# Nanobody design against a TY-Chap N-terminal domain-containing protein from Actinomyces

Target sequence: MTSPSSDLPRLDEVVDLGSWSRFQPTLARFLDDAPSHLGNLTILLTAPAPVVTPQSLHQRWGLRSLLRRGPALAASQEVPGVVLTTRADGVEVDLPILDAAGAVLLAPQAQEELQALGWQQHTDVLARRLPDGASAAQAVARVLIEVLEVPHPADLDHLVTSMD

Starting nanobody, numbered sequentially along the chain: QVQLVESGGGLVQAGGTLKLSCAASGSIGIVLAMAWYRQAPGKQRELVASILLSDSPDYADSVKGRFTISKDNAENTLYLRMNSLKPEDTAVYYCKAILLGGSEADRYWGQGTQVTVSS

Modelled complex:
């Protein structure tokens, strides 16, 4: 039996991936407009390459070792991602810190950069709630460019899905 | 490669409490979101509660204040605590997950667990 989400568009049909300057306003418009006729959406954007090395973990590992009794966390070989979820009161933007195996997707410096931009840590996830599509798209574009260092929006893997 | 198994359903009198569990097993990637749905006979399946990657919950209006969704990442288990149950809550309850695995996100459903609330 097919899922209701089989009618959801591909992201590149509704968001312009041709440049960051076109990505942001078209993503903003989609986030504001689509929920009224598609329901609440979950959008996954993934970077084209991992951003963590074992060396980047060692730069910030010292404080965490005082709180842990086990071996140091390993760098993930998975790509980091940004998860956008629309709600009645805005858009939540989440970044997992760890992959499913517990390896690190976001180095401590990246985590600090996100916190400086307003993300708050909840367990192993950095989360930020934004009031509308424009503010969410701006925050997302900034993270992709400045923290995840994605060179071009066409380099993103993307998926639109729904819990509804 | 992922299986969701619900448990904890049963027969309960109105005003009672039940706690549903949904255990996830297999090659579990990152859990993007999880949710409980329910379906009464002859009705469409409806969202009851969802929980995001950040543990942020959301609820249908009909269950707000009575139901609590939570998850245990160490046990890969989703929960639904249902208090102040009403006959209108009678349905098969299904667990749903969106998991990031491999090259795409996959949606998985459990088999369902029956909840019957007698007046």

All structures and binding effects described here are computed predictions, and none has been measured.

## Round 1: I30S

The binder's Ile30, in CDR1, packs against target Asp99. With serine there, the design scores below the starting template, which is kept. Ser30 makes no lasting contact, probably because it is too short to reach this target loop.

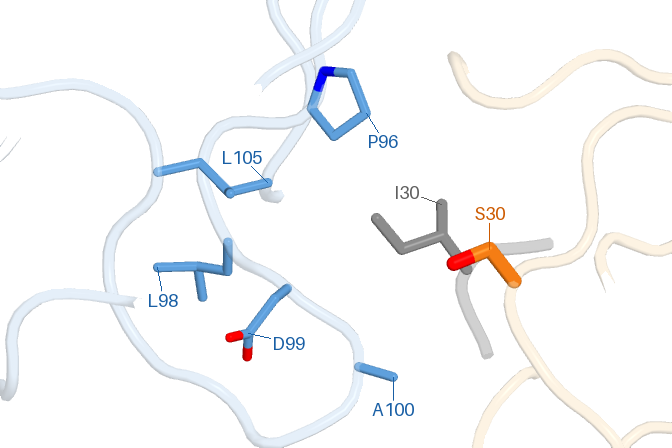
I30S near target Pro96, Asp99 and Ala100, with the old side chain in gray, the new one in orange and target residues in blue. These views use one predicted model apiece and draw its polar contacts as dashes; the text follows the consensus of the predictions, so the two can differ.

## Round 2: S54F, S56A

Both serines lie in CDR2. Ser54 hydrogen-bonds to target Glu92, and Ser56 to target Arg87, Glu92 and Arg129. Predicted binding is sharply reduced, and the template stays. The binder cannot be placed reliably. Neither new side chain has a hydroxyl, so lost bonds to this charged patch are a likely cause, perhaps compounded by phenylalanine's bulk.

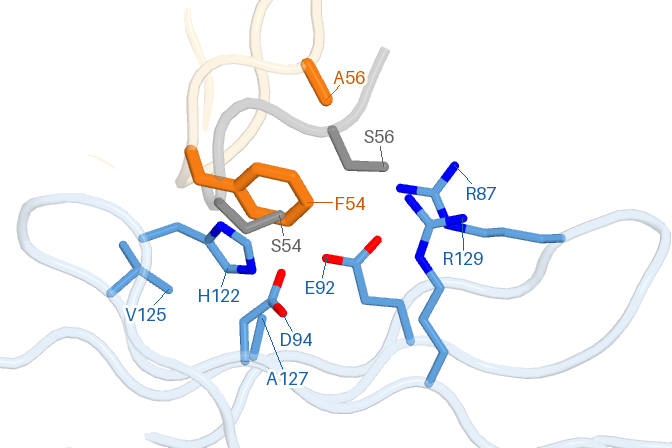
S54F and S56A with target Arg87, Glu92 and Arg129.

## Round 3: S56Q, D58E

These mutations lengthen two CDR2 residues: Ser56, bonded to the charged patch, and Asp58, which rests against target Arg87. The pair scores below the template and is dropped. The binding pose is uncertain. Both residues remain polar, so the patch may depend on side-chain length as well as chemistry.

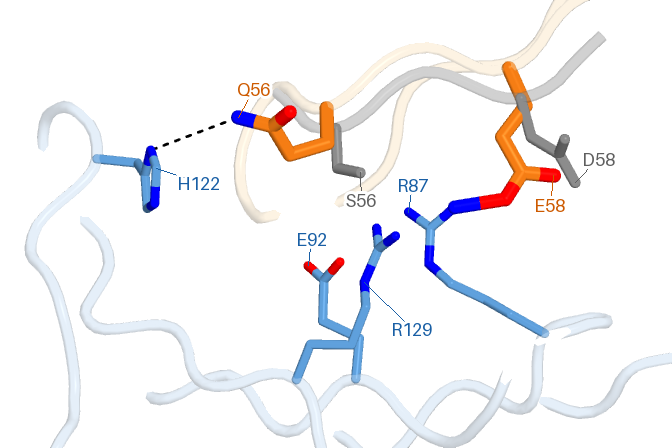
S56Q and D58E with target Arg87, Glu92 and Arg129.

## Round 4: R107K

Arg107, in CDR3, only grazes target Ser5, Thr161 and Ser162. Lysine improves predicted binding, and this design becomes the template. Lys107 hydrogen-bonds to the backbone of target Ser162, while binder Leu32 gains packing on target Val83. The charge is the same, so lysine's compact amine may simply reach the backbone more easily than arginine's broad guanidinium group.

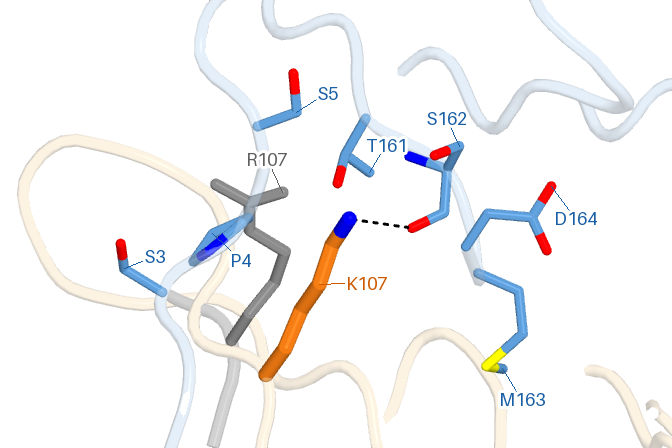
R107K near target Ser5, Thr161 and Ser162.

## Round 5: S103T

Ser103, in CDR3, has no persistent contact with the target. Predicted binding is essentially unchanged, so the template keeps serine. Thr103 makes no stable contact either, which probably leaves its added methyl group little to do. Elsewhere, binder Leu52 loses its packing on target Arg87.

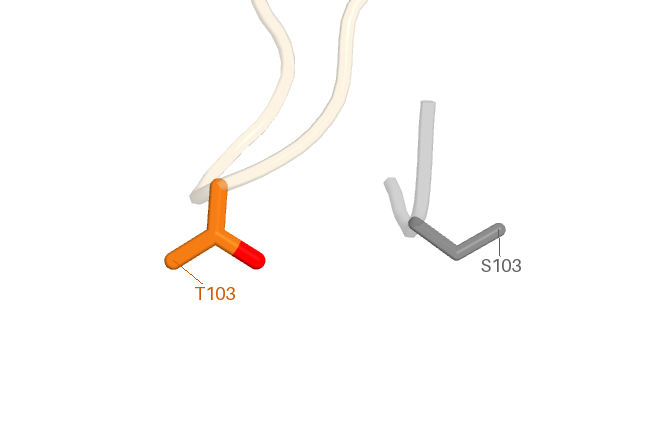
S103T, with the old binder overlaid on the new pose and no target residue near enough to draw.

## Round 6: S54R, S56Y, K107R

Large side chains replace the CDR2 serines that bond to target Arg87, Glu92 and Arg129, and Lys107, bonded to the target's Ser162 backbone, reverts to arginine. The design scores far below the template and is set aside. No dependable pose emerges. The reversion undoes an earlier gain, but Arg107 is compatible with the starting pose, so disruption at CDR2 is the likelier source of the uncertainty.

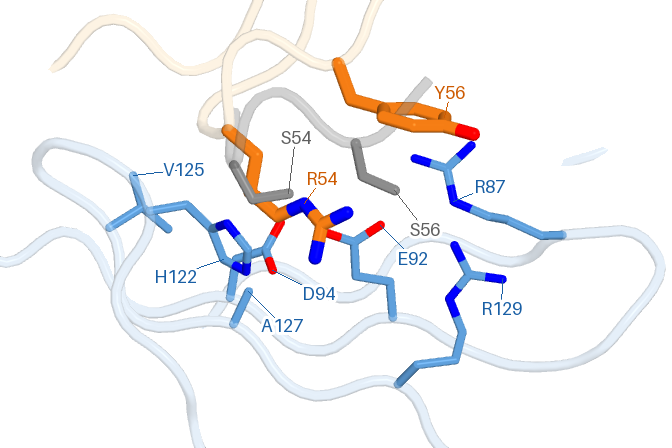
S54R and S56Y with target Arg87, Glu92 and Arg129.

## Round 7: I30P, L52Y, S56Y

In the template, Ile30 brushes target Ala100, CDR2's Leu52 packs on target Thr85, Arg87 and Glu92, and Ser56 bonds to the charged patch. Predicted binding is reduced, and none of the mutations is kept.

Pro30 packs on Ala100, while Tyr52 holds only Thr85. Tyr56 lies against Arg87 and Arg129 and bonds to Arg87 through its backbone, but the serine's side-chain bonds are gone. Binder Asp58 gains a salt bridge to Arg87, and packing shifts around binder Leu32 and Leu53. The gains apparently fail to repay the lost CDR2 contacts, though no single mutation can be blamed.

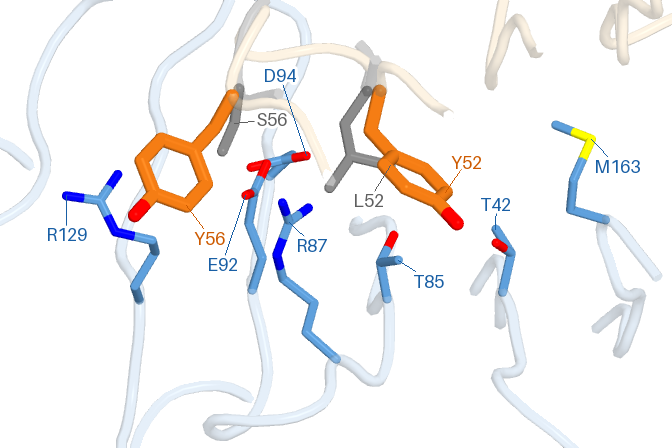
L52Y and S56Y with target Thr85, Arg87, Glu92 and Arg129.

## Round 8: A33V, L100A

Ala33, in CDR1, packs on target Met163, and Leu100, in CDR3, on target Leu44. Together the mutations score above the template, and both are carried forward. Val33 still meets Met163, whereas Ala100 only skims Leu44. Binder Leu53 gains target Val83, and binder Lys96 loses its packing on Met163. Valine may fill the space beside the methionine better, or alanine may let CDR3 settle; the effects cannot be separated.

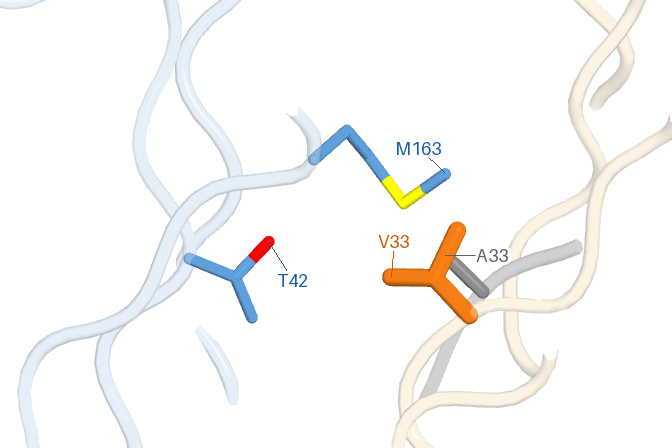
A33V with target Thr42 and Met163.

## Round 9: I98Y

Ile98, in CDR3, also packs on target Met163. Tyrosine causes a large reduction in predicted binding and is discarded. Tyr98 lies on target Thr161 instead of the methionine, and binder Ala105 loses its own contact with Thr161. The ring is probably too large for the space an aliphatic side chain fills here.

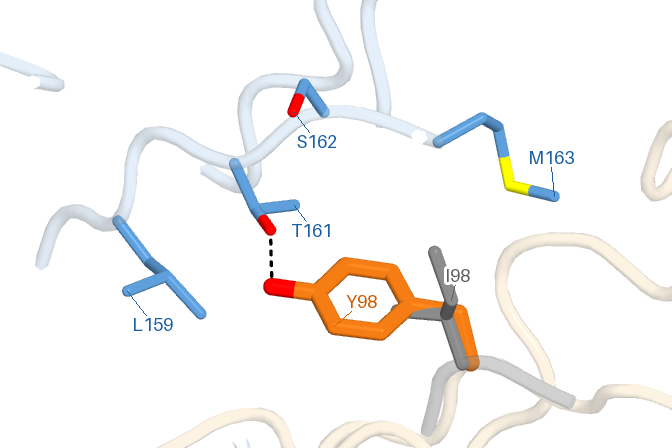
I98Y with target Thr161, Ser162 and Met163.

## Round 10: G29S, G102K, S103T

Gly29, in CDR1, lightly touches target Ala100. In CDR3, Gly102 has no regular contact and Ser103 just reaches target Leu159. Predicted binding is improved, and the design becomes the new template. The new residues engage the target no more than the old ones, so contacts do not explain the gain. Replacing glycines may steady the loops, but that is conjecture.

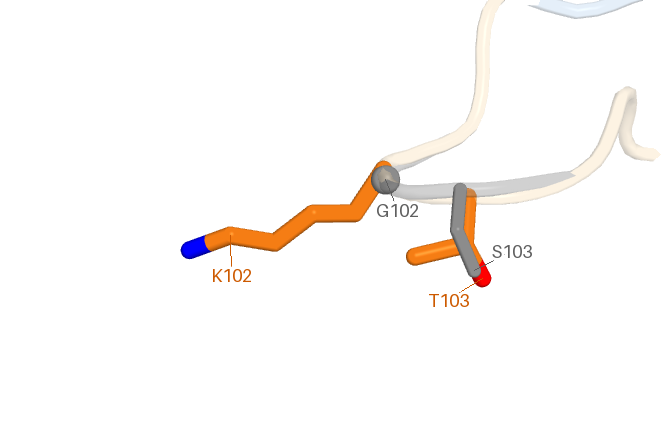
G102K and S103T, with no target residue close enough to show.

## Round 11: L53I, P57T, A105P

In CDR2, Leu53 packs on target Val83 and Val125, and Pro57 grazes target Arg87. In CDR3, Ala105 rests on target Thr161. This combination scores far below the template and is not adopted. Ile53 adds contacts with target Asp94 and Pro96, and Pro105 keeps Thr161. Thr57 makes a backbone hydrogen bond to Arg87, while binder Ser56 loses its own. That swap suggests that removing the proline alters how CDR2 sits.

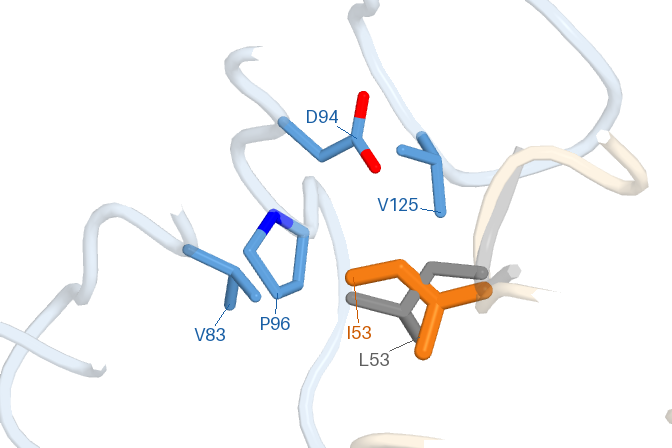
L53I with target Val83, Asp94, Pro96 and Val125.

## Round 12: A105P

Here the mutation of Ala105, which packs on target Thr161, is made alone. Predicted binding is reduced, so alanine stays. Pro105 packs on target Leu159 as well as Thr161, and binder Val33 gains target Thr42. The added contacts do not account for the decline; proline may constrain the CDR3 backbone unfavorably in this template.

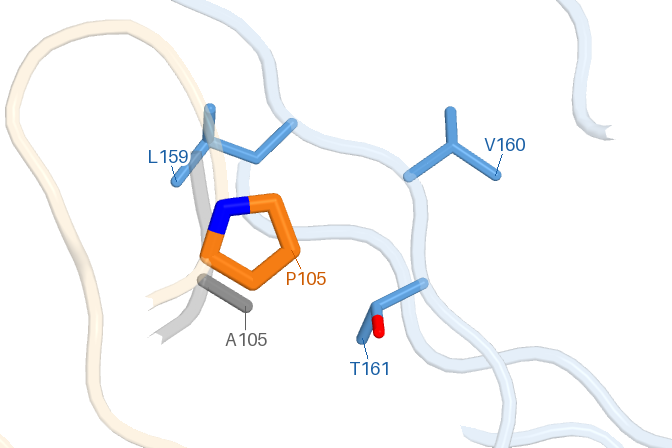
A105P with target Leu159, Val160 and Thr161.

## Round 13: L53I, I98L, A105P

Leu53 sits on target Val83 and Val125, Ile98 on target Met163, and Ala105 on target Thr161. The design scores about level with the template, which remains in place.

Ile53 trades Val83 for target Asp94 and Pro96. Leu98 spreads across target Thr42, Thr161, Ser162 and Met163, while Pro105 has no steady partner. Among other shifts, binder Asp106 bonds to Thr161 and binder Tyr37 loses its packing on Met163. The accompanying mutations seem to offset the proline's cost. The result also casts suspicion on P57T in round 11, although I98L differs between the two designs as well.

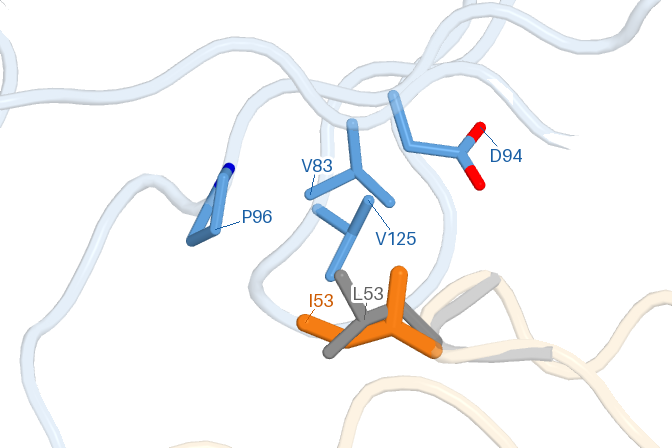
L53I with target Asp94, Pro96, Val83 and Val125.

## Round 14: I98L

Ile98, against target Met163, is now mutated by itself. Predicted binding is about unchanged, and isoleucine is retained. Leu98 keeps Met163 and adds target Thr161. The binder's framework Tyr37 gives up its contacts with Met163 and bonds to target Asp164, while binder Lys96 gains packing on the methionine. An aliphatic residue of the same size appears to be accommodated by local rearrangement.

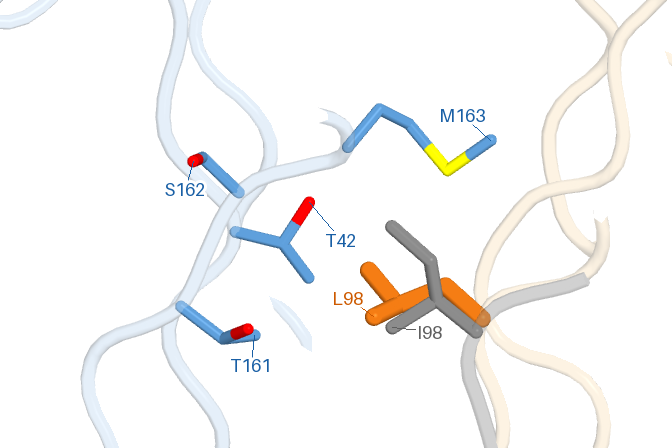
I98L with target Thr42, Thr161 and Met163.

## Round 15: L52H, P57E, E104F

Leu52 packs on target Thr85, Arg87 and Glu92, Pro57 brushes Arg87, and CDR3's Glu104 brushes target Leu159. Predicted binding is greatly reduced, leaving the template as it is. His52 has only faint contact with Thr85 and Arg87, and Phe104 stays marginal. Glu57 bonds to Arg87 through its backbone as Ser56 loses that bond, echoing round 11. Despite a new salt bridge from binder Asp58 to Arg87, weaker packing and a shifted CDR2 plausibly explain the drop.

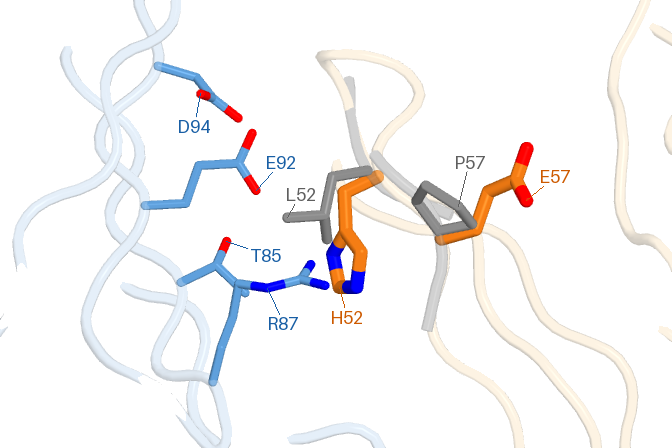
L52H and P57E with target Thr85, Arg87 and Glu92.

## Round 16: G101R

Gly101, in CDR3, makes glancing contact with target Leu159. With arginine, predicted binding is effectively unchanged, and the mutation is not taken forward. Arg101 finds no stable partner, though binder Thr103 and Ala105 gain packing on target Asp157 and Leu159, respectively. The side chain probably points into solvent.

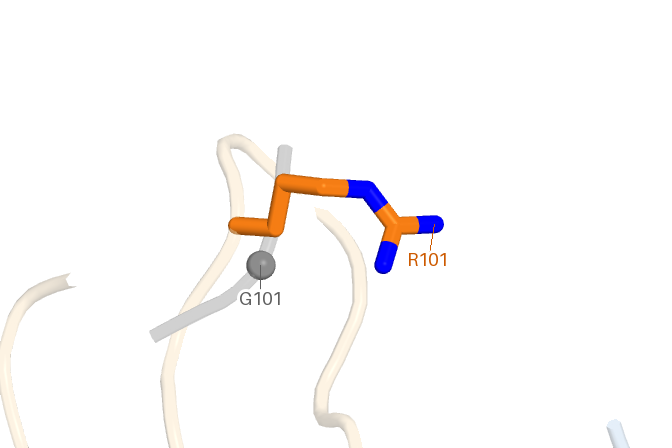
G101R, with no target residue within drawing range.

## Round 17: I30R, S50R, S54L

Ile30 packs on target Pro96 and Asp99. In CDR2, Ser50 grazes target Met163 and Ser54 bonds to target Glu92. The design scores far below the template and is dropped. Its pose cannot be predicted with confidence. Leucine cannot replace the serine's hydrogen bond, and either arginine could crowd the interface, so the cause may be shared.

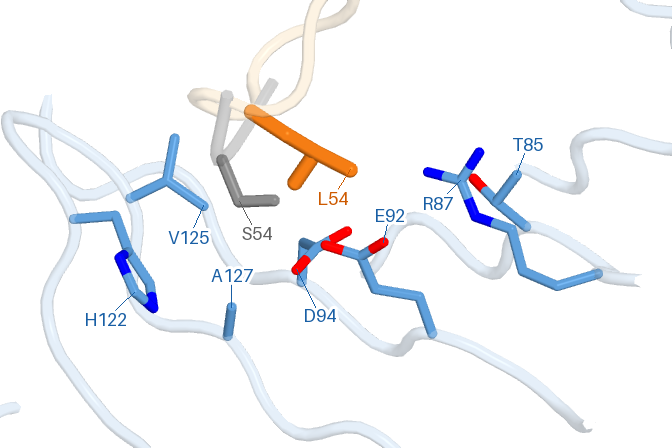
S54L with target Arg87, Glu92 and Asp94.

## The resulting design

The best design is the template from round 10, carrying G29S, A33V, L100A, G102K, S103T and R107K. It scores far above the starting nanobody, and its interface is predicted with confidence.

Final sequence: QVQLVESGGGLVQAGGTLKLSCAASGSISIVLVMAWYRQAPGKQRELVASILLSDSPDYADSVKGRFTISKDNAENTLYLRMNSLKPEDTAVYYCKAILAGKTEADKYWGQGTQVTVSS

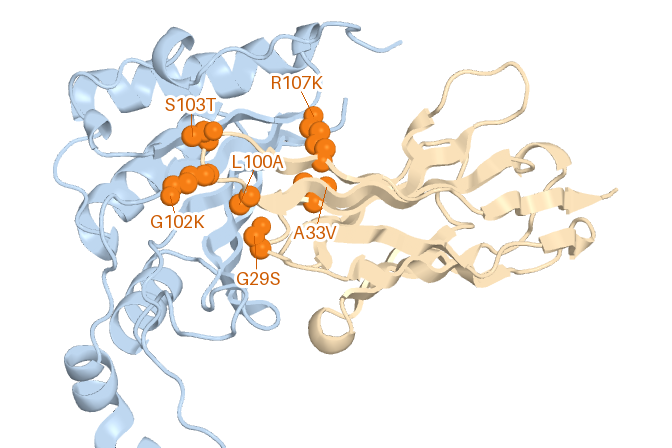
The whole complex, with the target in pale blue, the binder in pale orange and side chains that differ from the start as orange spheres.

## What this target wants from a binder

At the target's charged patch of Arg87, Glu92 and Arg129, the predictions favor small hydroxyl side chains at binder positions 54 and 56, flanked by Leu52 and Pro57. Every design that replaces one of these four scores lower, although always with other mutations present. Replacing Ser54 with something bulky consistently accompanies a large drop and an uncertain pose.

Around target Met163, they favor a mostly hydrophobic cradle of binder Val33, Tyr37, Leu47 and Ile98. Position 98 accepts leucine but not tyrosine. The nearby target backbone takes hydrogen bonds from binder Tyr37, Lys96 and Lys107, and lysine is preferred to arginine at 107.

Nonpolar side chains complete the modelled interface: binder Ile30 on target Pro96 and Asp99, Leu32 on target Thr42 and Val83, Leu53 on target Val83 and Val125, and Ala105 on target Thr161. Binder positions 101 to 103 make little contact and appear more tolerant. The predictions argue against serine at 30, proline alone at 105, and enlarging the CDR2 serines, and they show that added contacts do not by themselves mean better predicted binding.